User: The target is V-type proton ATPase subunit E from Dictyoglomus: MALEKIIEKLENEKKVKIEELRKKREKEYEDFVAKKEKELEEWKEQQRKNLKESLNREESTLLSQLRLKYNTEKARIEAETVNRVKLLLLEKIKSLSNELYNGIWDGFVEKESVKGGEIILAKGEDKIDVDHFCKKYGLVLGKDRVEGKGGFVIQKDNLVIDLTIDTIVEELVNKNILEIAQILRGEK
The starting design is a 91-residue minibinder: DEDEDEDEDEDEEFKKLFKKVVKSFDESEDEDDIEEAYNKLVKVFKKFLAARRKKGGSVWIVLPYLLYLVIAEIIFFKKKQAKIKLKKRLR

The predicted pose of the binder on its target:
């Protein structure tokens, strides 16, 4: 009789302890799941943030590439237009009367204060009154020609004064390049 | 130095006339009116050139005005080409 009561007491204590361990394990499982769900939500939020940042960088890169492409094409068109200004200006200078044409070079030679030297025509020059320049400024006509569409070079010792029409046009256009670009853009 | 001051005033007058003529290119749709405006600019340039020679000034000063004439010519031909392209697209 005493042994049977002791066994029953021990089995009841065993049942209580098993139930307590089961509840403890159940709570540990619930806490573990809640923790993993929180970690999953944090991971999802980080992935959303990463995606947003990646899309923003991609958009910024595309906009930069478009701006570069636009600016490059705009610069190319402006360079083509400036080059057309140079070519047409050269043509207009060559179409002047011989008096006006030679007068331009008289002005440049006087501005450079040239005394003596060799006058070397550009290959494309066919309007300069060589005798006039030789007599007035003490120049001697060179045997060969230089590359150029018109005008001449004056060589004295080691100095070269480039008065080719190509150089004159280039310098005039470059001096006014900002104004030319502004006018041709339509002043936006 | 009176010659420099007079030259600057003539430059501003020519620039003013140039801008007026270019503005009339934009406001006119009639090809004859556009060509007349350009020819008026050429006529004004020739008068300016004749006055410069009469005063005995340096001829190379004419180069900036030739530059403006070239710019006006480019604008004129651009507008003429745009009209040709529009006519082709309407066919």
């Amino acid at each position: 009789m005493a042994l049977e009561k002791i066994i029953e007491k021990l089995e009841n204590e065993k049942k209580v302890k098993i139930e307590e361990l089961r509840k403890k394990r159940e709570k540990e499982y619930e806490d573990f799941v809640a923790k993993k769900e929180k970690e999953l939500e944090e991971w999802k939020e980080q992935q959303r943030k990463n995606l947003k940042e990646s899309l923003n960088r991609e958009e910024s890169t595309l906009l930069s590439q478009l701006r570069l492409k636009y600016n490059t094409e705009k610069a190319r068109i402006e360079a083509e237009t400036v080059n057309r200004v140079k070519l047409l200006l050269l043509e207009k200078i060559k179409s002047l009367s011989n008096e006006l044409y030679n007068g331009i070079w008289d002005g440049f030679v006087e501005k450079e204060s040239v005394k003596g030297g060799e006058i070397i025509l550009a290959k494309g020059e066919d309007k300069i009154d060589v005798d006039h320049f030789c007599k007035k400024y003490g120049l001697v006509l060179g045997k060969d020609r230089v590359e150029g569409k018109g005008g001449f070079v004056i060589q004295k010792d080691n100095l070269v004064i480039d008065l080719t029409i190509d150089t004159i046009v280039e310098e005039l256009v470059n001096k006014n390049i900002l104004e030319i670009a502004q006018i041709l853009r339509g002043e936006k | 130095d009176e010659d420099e001051d007079e030259d600057e005033d003539e430059d501003e007058e020519f620039k003013k006339l140039f801008k007026k003529v270019v503005k009339s290119f934009d406001e006119s749709e009639d090809e004859d009116d556009i060509e007349e405006a350009y020819n008026k600019l050429v006529k004004v340039f020739k008068k300016f050139l004749a006055a410069r020679r009469k005063k005995g000034g340096s001829v190379w000063i004419v180069l900036p005005y030739l530059l403006y004439l070239v710019i006006a010519e480019i604008i004129f031909f651009k507008k003429k080409q745009a009209k040709i392209k529009l006519k082709k697209r309407l066919r």
Where do they meet?

Model: Mainly along the binder's third helix, which lies against hydrophobic target residues such as L88, I93, I104, F108, L172 and I180, flanked by charged K92, E99 and E179. All structures and binding effects here are computed, not measured. Each trial edits the reference, the best design so far. Edited residues are the binder's, and the partners they touch are the target's.

User: Trial 1 is L66W/K78I. L66 rests on L89, K92 and I93, while K78 grazes T81. Is this a predicted improvement?

Model: No, a large step backward, with no reliable pose. Tryptophan may be too bulky here, though the edits are not separated.

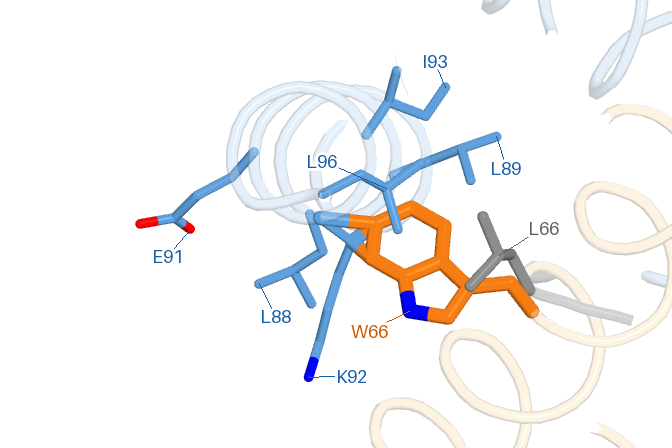
L66W near target L89, K92 and I93, with the old side chain gray, the new one orange and target residues blue. Only one of the repeated predictions is pictured each time, with dashes for its possible hydrogen bonds; the text goes by what most predictions agree on, which may be fewer bonds.

User: Trial 2 is K15A/I75T. K15 has no stable partner, and I75 brushes I183 and L184. Is predicted binding better or worse?

Model: Worse. The contacts hardly change, so they don't explain the loss.

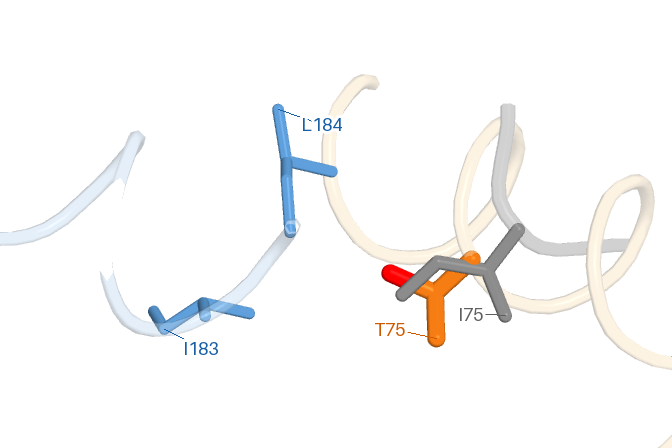
I75T near target I183 and L184.

User: Trial 3 is V62A/L63D. V62 has no regular partner, and L63 nestles among I93, I104 and F108. Should I expect a boost?

Model: No, expect a steep decline. No convincing complex emerges, probably because burying aspartate among hydrophobic side chains is costly.

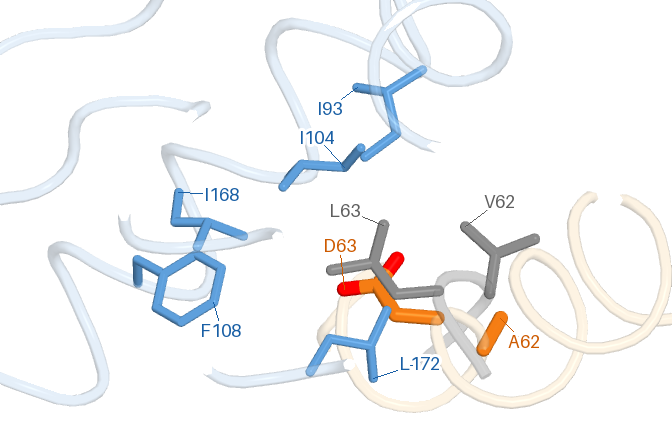
L63D/V62A near target I93, I104 and F108.

User: Trial 4 is V59R/L67I. V59 touches L100, G103 and I104, and L67 meets L172, N176 and I180. Would swapping it in help?

Model: No, a major predicted setback, and the pose becomes uncertain. Arginine brings charge to a nonpolar patch, and isoleucine branches closer to the backbone. Either could be responsible.

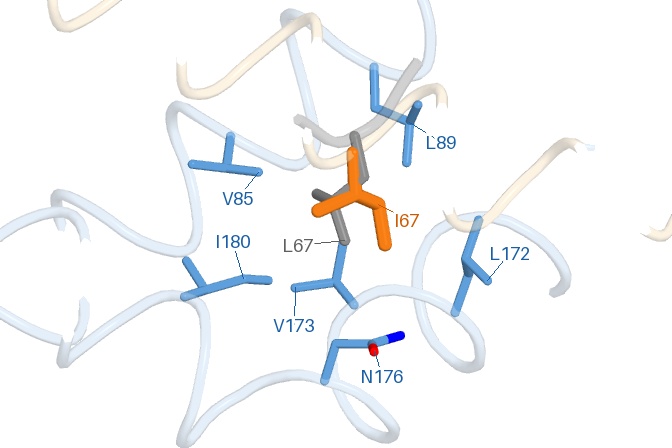
L67I near target L172, N176 and I180.

User: Trial 5 is V59P/E73D/I74V. V59 is as before, E73 touches L88 and forms a salt bridge with K92, and I74 lies against R84, V85 and L88. An improvement?

Model: No, a predicted step backward. P59 keeps only G103, D73 keeps only the salt bridge, and V74 makes just glancing contacts. Shorter side chains seem to loosen the fit.

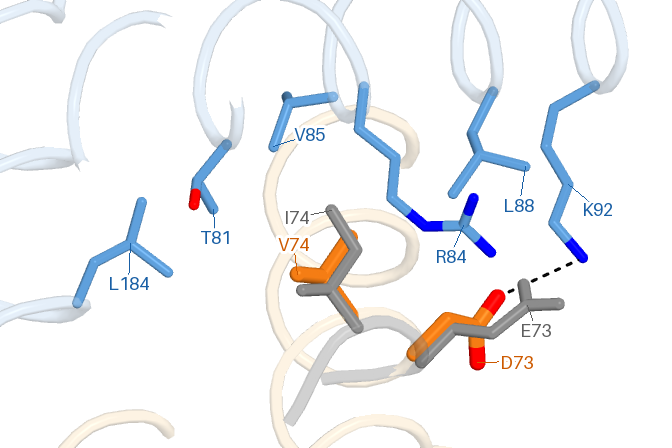
I74V/E73D near target V85, L88 and K92.

User: Trial 6 is S28D/E73D/I74V, repeating two edits and changing a loop serine with no stable partner. Better or worse?

Model: Predicted to be worse. D28 finds no partner, and positions 73 and 74 again lose their hold on L88, which casts suspicion on the shared pair.

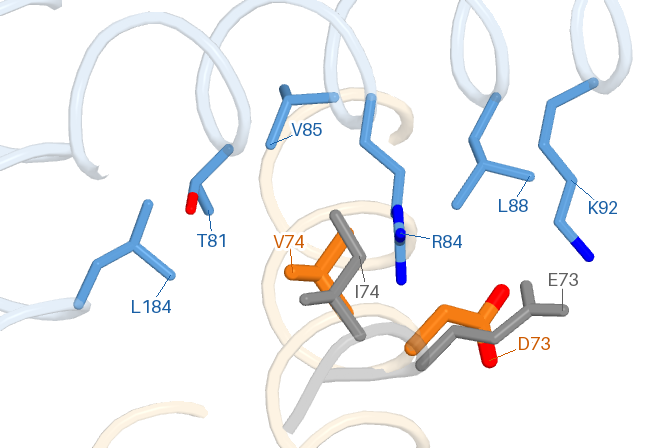
I74V/E73D near target R84, L88 and K92.

User: Trial 7 is V59M/Y68I. V59 sits on L100, G103 and I104, and Y68 hydrogen-bonds to E179. Should I expect a boost?

Model: No, expect about the same binding. M59 keeps all three partners, while I68 lets go of E179. That bond may be dispensable, or methionine may compensate.

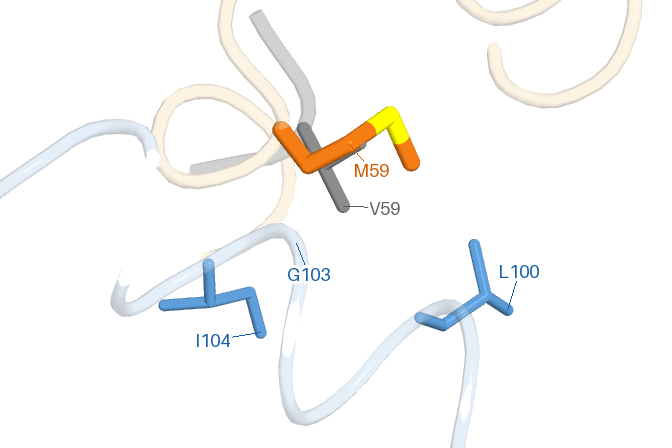
V59M near target L100, G103 and I104.

User: Trial 8 is L49V/V59P/P64L. L49, in the second helix, touches L100, as does V59, and P64 skims L172. Would swapping it in help?

Model: Yes, a predicted improvement, and it becomes the reference. V49 keeps L100, P59 shifts onto I104, G107 and F108, and L64 brushes L172 and N176. Binder W60 trades I104 and G107 for I168 and L172. Proline generally suits a helix's start better than its interior, so moving it may reseat the helix, though no edit is isolated.

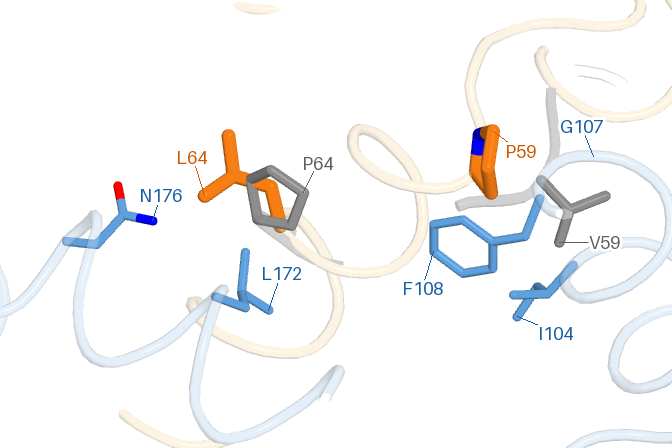
V59P/P64L near target I104, F108 and L172, with the old binder laid onto the new pose.

User: Trial 9 is V70W/E73Y. V70 fits among V85, L88, L89 and K92, and E73 pairs with K92. An improvement?

Model: No, a large predicted step backward, without a dependable pose. Tryptophan probably overfills valine's space, and tyrosine cannot form the salt bridge.

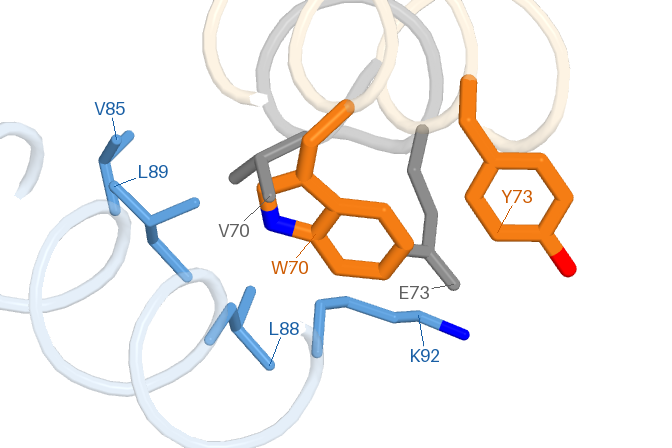
V70W/E73Y near target V85, L88, L89 and K92.

User: Trial 10 is V62R/L63F. V62 grazes I104, and L63 contacts I93, I104 and F108. Better or worse?

Model: Much worse in the prediction, although F63 adds I168 and R62 leans on I104. Binder P59 loses I104, so crowding or the new charge may outweigh the extra contacts.

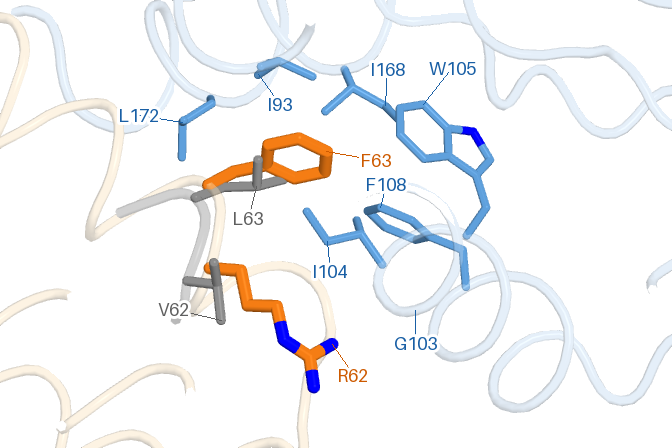
L63F/V62R near target I93, I104, F108 and I168.

User: Trial 11 is Y38F/V70P/I75S. Y38 skims K92, V70 occupies its pocket, and I75 rests on L184. Should I expect a boost?

Model: No, expect a decline. P70 keeps its partners, F38 loses K92, and S75 only brushes L184. A mid-helix proline may strain the backbone, and serine offers little hydrophobic surface.

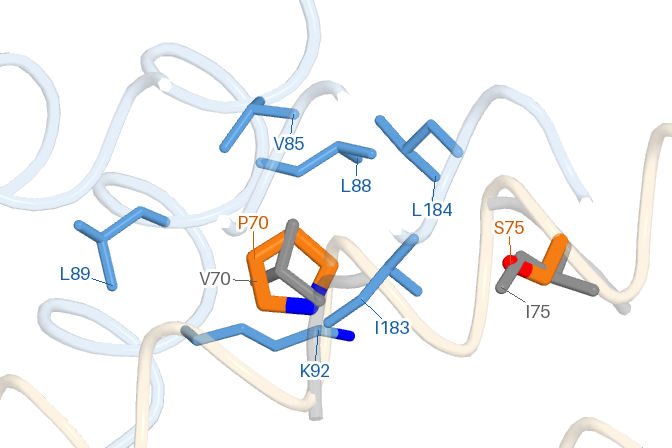
V70P/I75S near target V85, L88, L89 and L184.

User: Trial 12 is W60N/L66W/E73K. W60 spans F108, I168, E171 and L172, L66 now touches I93 and L96, and E73 pairs with K92. Would swapping it in help?

Model: No, a major predicted setback. N60 makes only faint contacts, W66 trades I93 for K92, and K73 has no stable partner. Losing both the aromatic anchor and the salt bridge is a plausible cause.

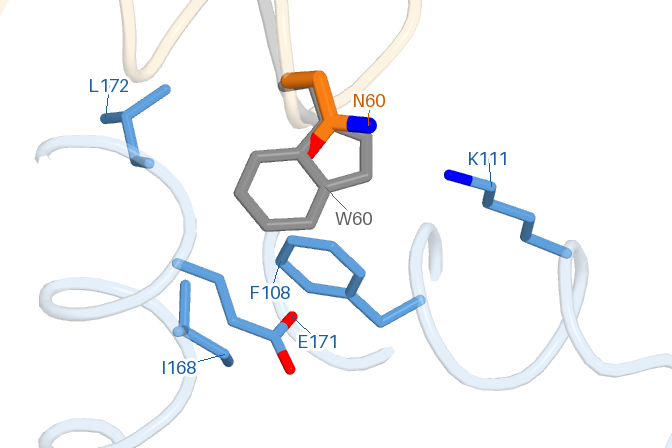
W60N near target F108, I168, E171 and L172.

User: Trial 13 is L66K/E73D, at those same contacts with I93, L96 and K92. An improvement?

Model: No, a predicted step backward. D73 keeps the salt bridge, but K66 merely grazes L89 and L96. Lysine probably suits this hydrophobic spot poorly.

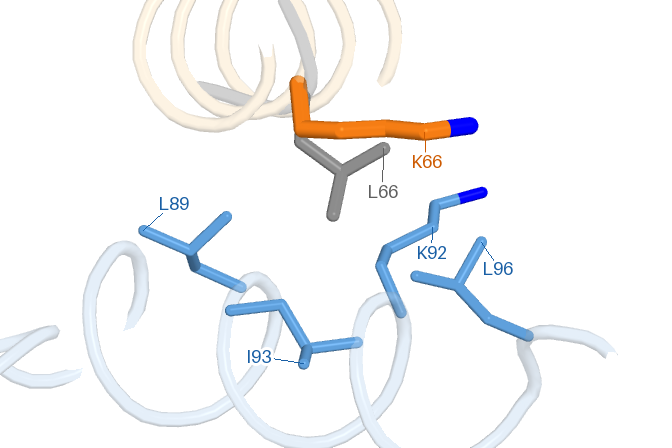
L66K near target L89, I93 and L96.

User: Trial 14 is R53E/L67R/I75V. R53 pairs with E99 and touches L100, L67 meets L172, N176 and I180, and I75 rests on L184. Better or worse?

Model: Predicted to be worse. R67 hydrogen-bonds to N176 and the L172 backbone but loses I180, V75 loosens from L184, and E53 sits near like-charged E99. Repulsion and lost packing may outweigh the new bonds.

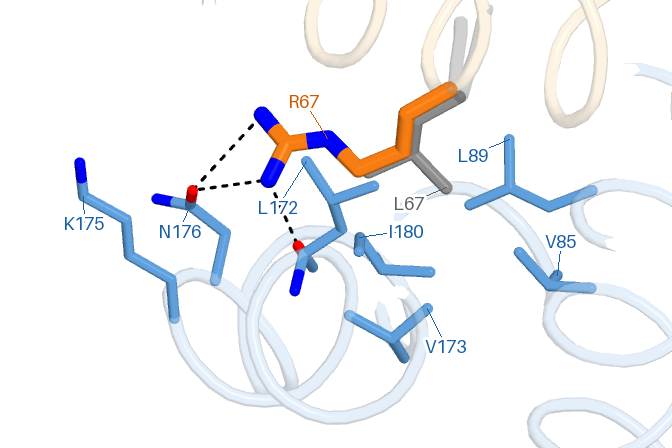
L67R near target L172, N176 and I180.

User: Trial 15 is R53V/I71L. R53 contacts E99 and L100, and I71 lies against I183 and L184. Should I expect a boost?

Model: Yes, a boost is likely, and this becomes the reference. V53 gives up the salt bridge but sits on L100 and G103, while L71 adds I180. Better hydrophobic fit may explain it, though the credit cannot be divided.

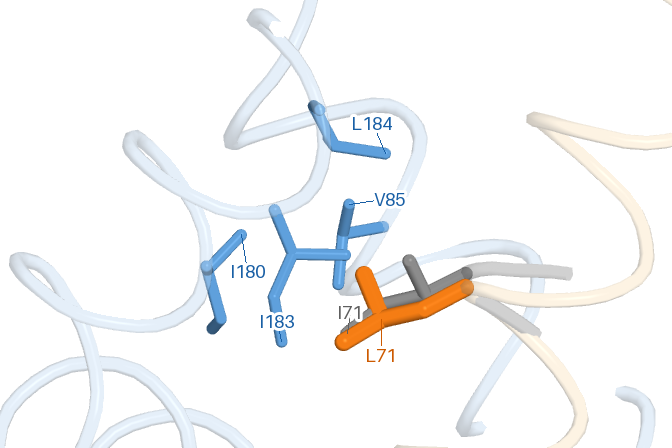
I71L near target I180, I183 and L184.

User: Trial 16 is V22L/G56L/I74V. V22 and loop residue G56 lack stable partners, and I74 touches L88 and L184. Would swapping it in help?

Model: No, a major predicted setback. V74 retains only light contacts, L22 skims I183, and L56 finds no partner. The contacts hardly explain so large a drop, but the loop may need glycine's flexibility.

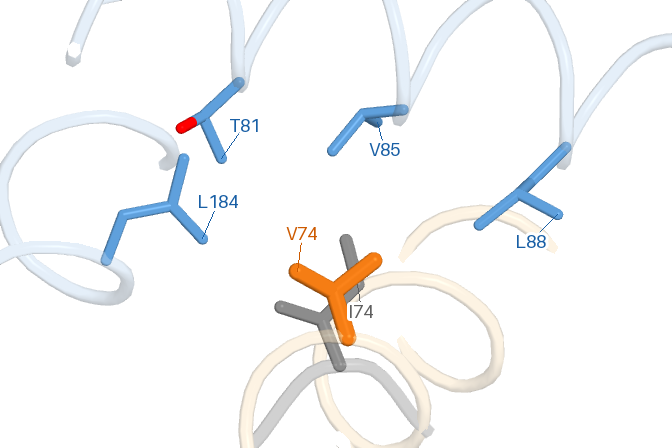
I74V near target V85, L88 and L184.

User: Trial 17 is I74V/F77E/K78Q. I74 is as before, F77 has no regular partner, and K78 brushes L184. An improvement?

Model: No, a predicted step backward. V74 keeps L184 but loses L88, while E77 and Q78 only graze the target. Every variant with I74V fares worse, suggesting that isoleucine's extra reach matters, although the edit never appears alone.

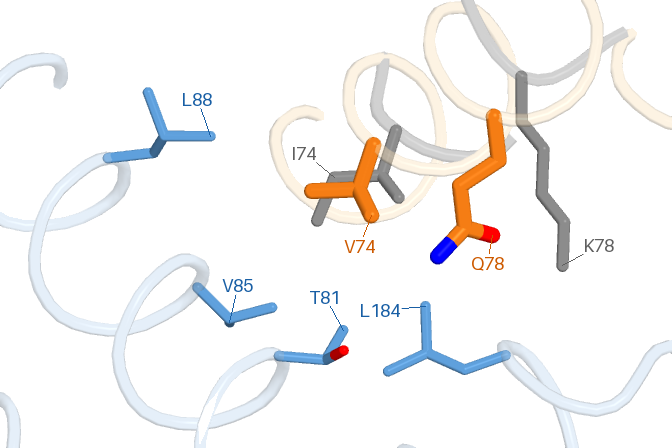
I74V/K78Q near target T81, L88 and L184.

User: Which design comes out best?

Model: The one from trial 15, carrying L49V/R53V/V59P/P64L/I71L. It has a confidently modelled interface and is predicted to bind far better than the start.

Its sequence is: DEDEDEDEDEDEEFKKLFKKVVKSFDESEDEDDIEEAYNKLVKVFKKFVAARVKKGGSPWIVLLYLLYLVLAEIIFFKKKQAKIKLKKRLR

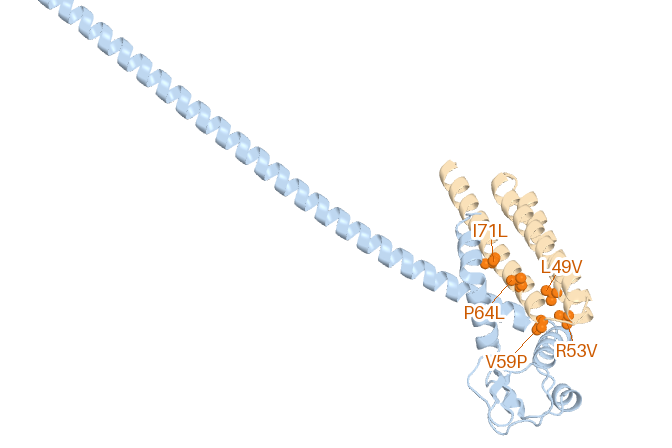
The final complex, with the target pale blue, the binder pale orange and side chains that differ from the start as orange spheres.

User: What does this target want from a binder?

Model: The predictions favor a helix with a closely fitted hydrophobic face, though the edits always come in groups. That means binder W60 against target F108, I168 and L172, leucines at 63, 66, 67 and 71, a small valine at 70, and isoleucines at 74 and 75 reaching target L184. Binder V53 suits target L100, and P59 works in the company of V49 and L64. At the edge, binder E73 pairs with target K92.

They disfavor charges at binder 59, 63, 66 and 67, large aromatics at 63, 66 and 70, proline at 70, and shorter side chains at 60, 74 and 75.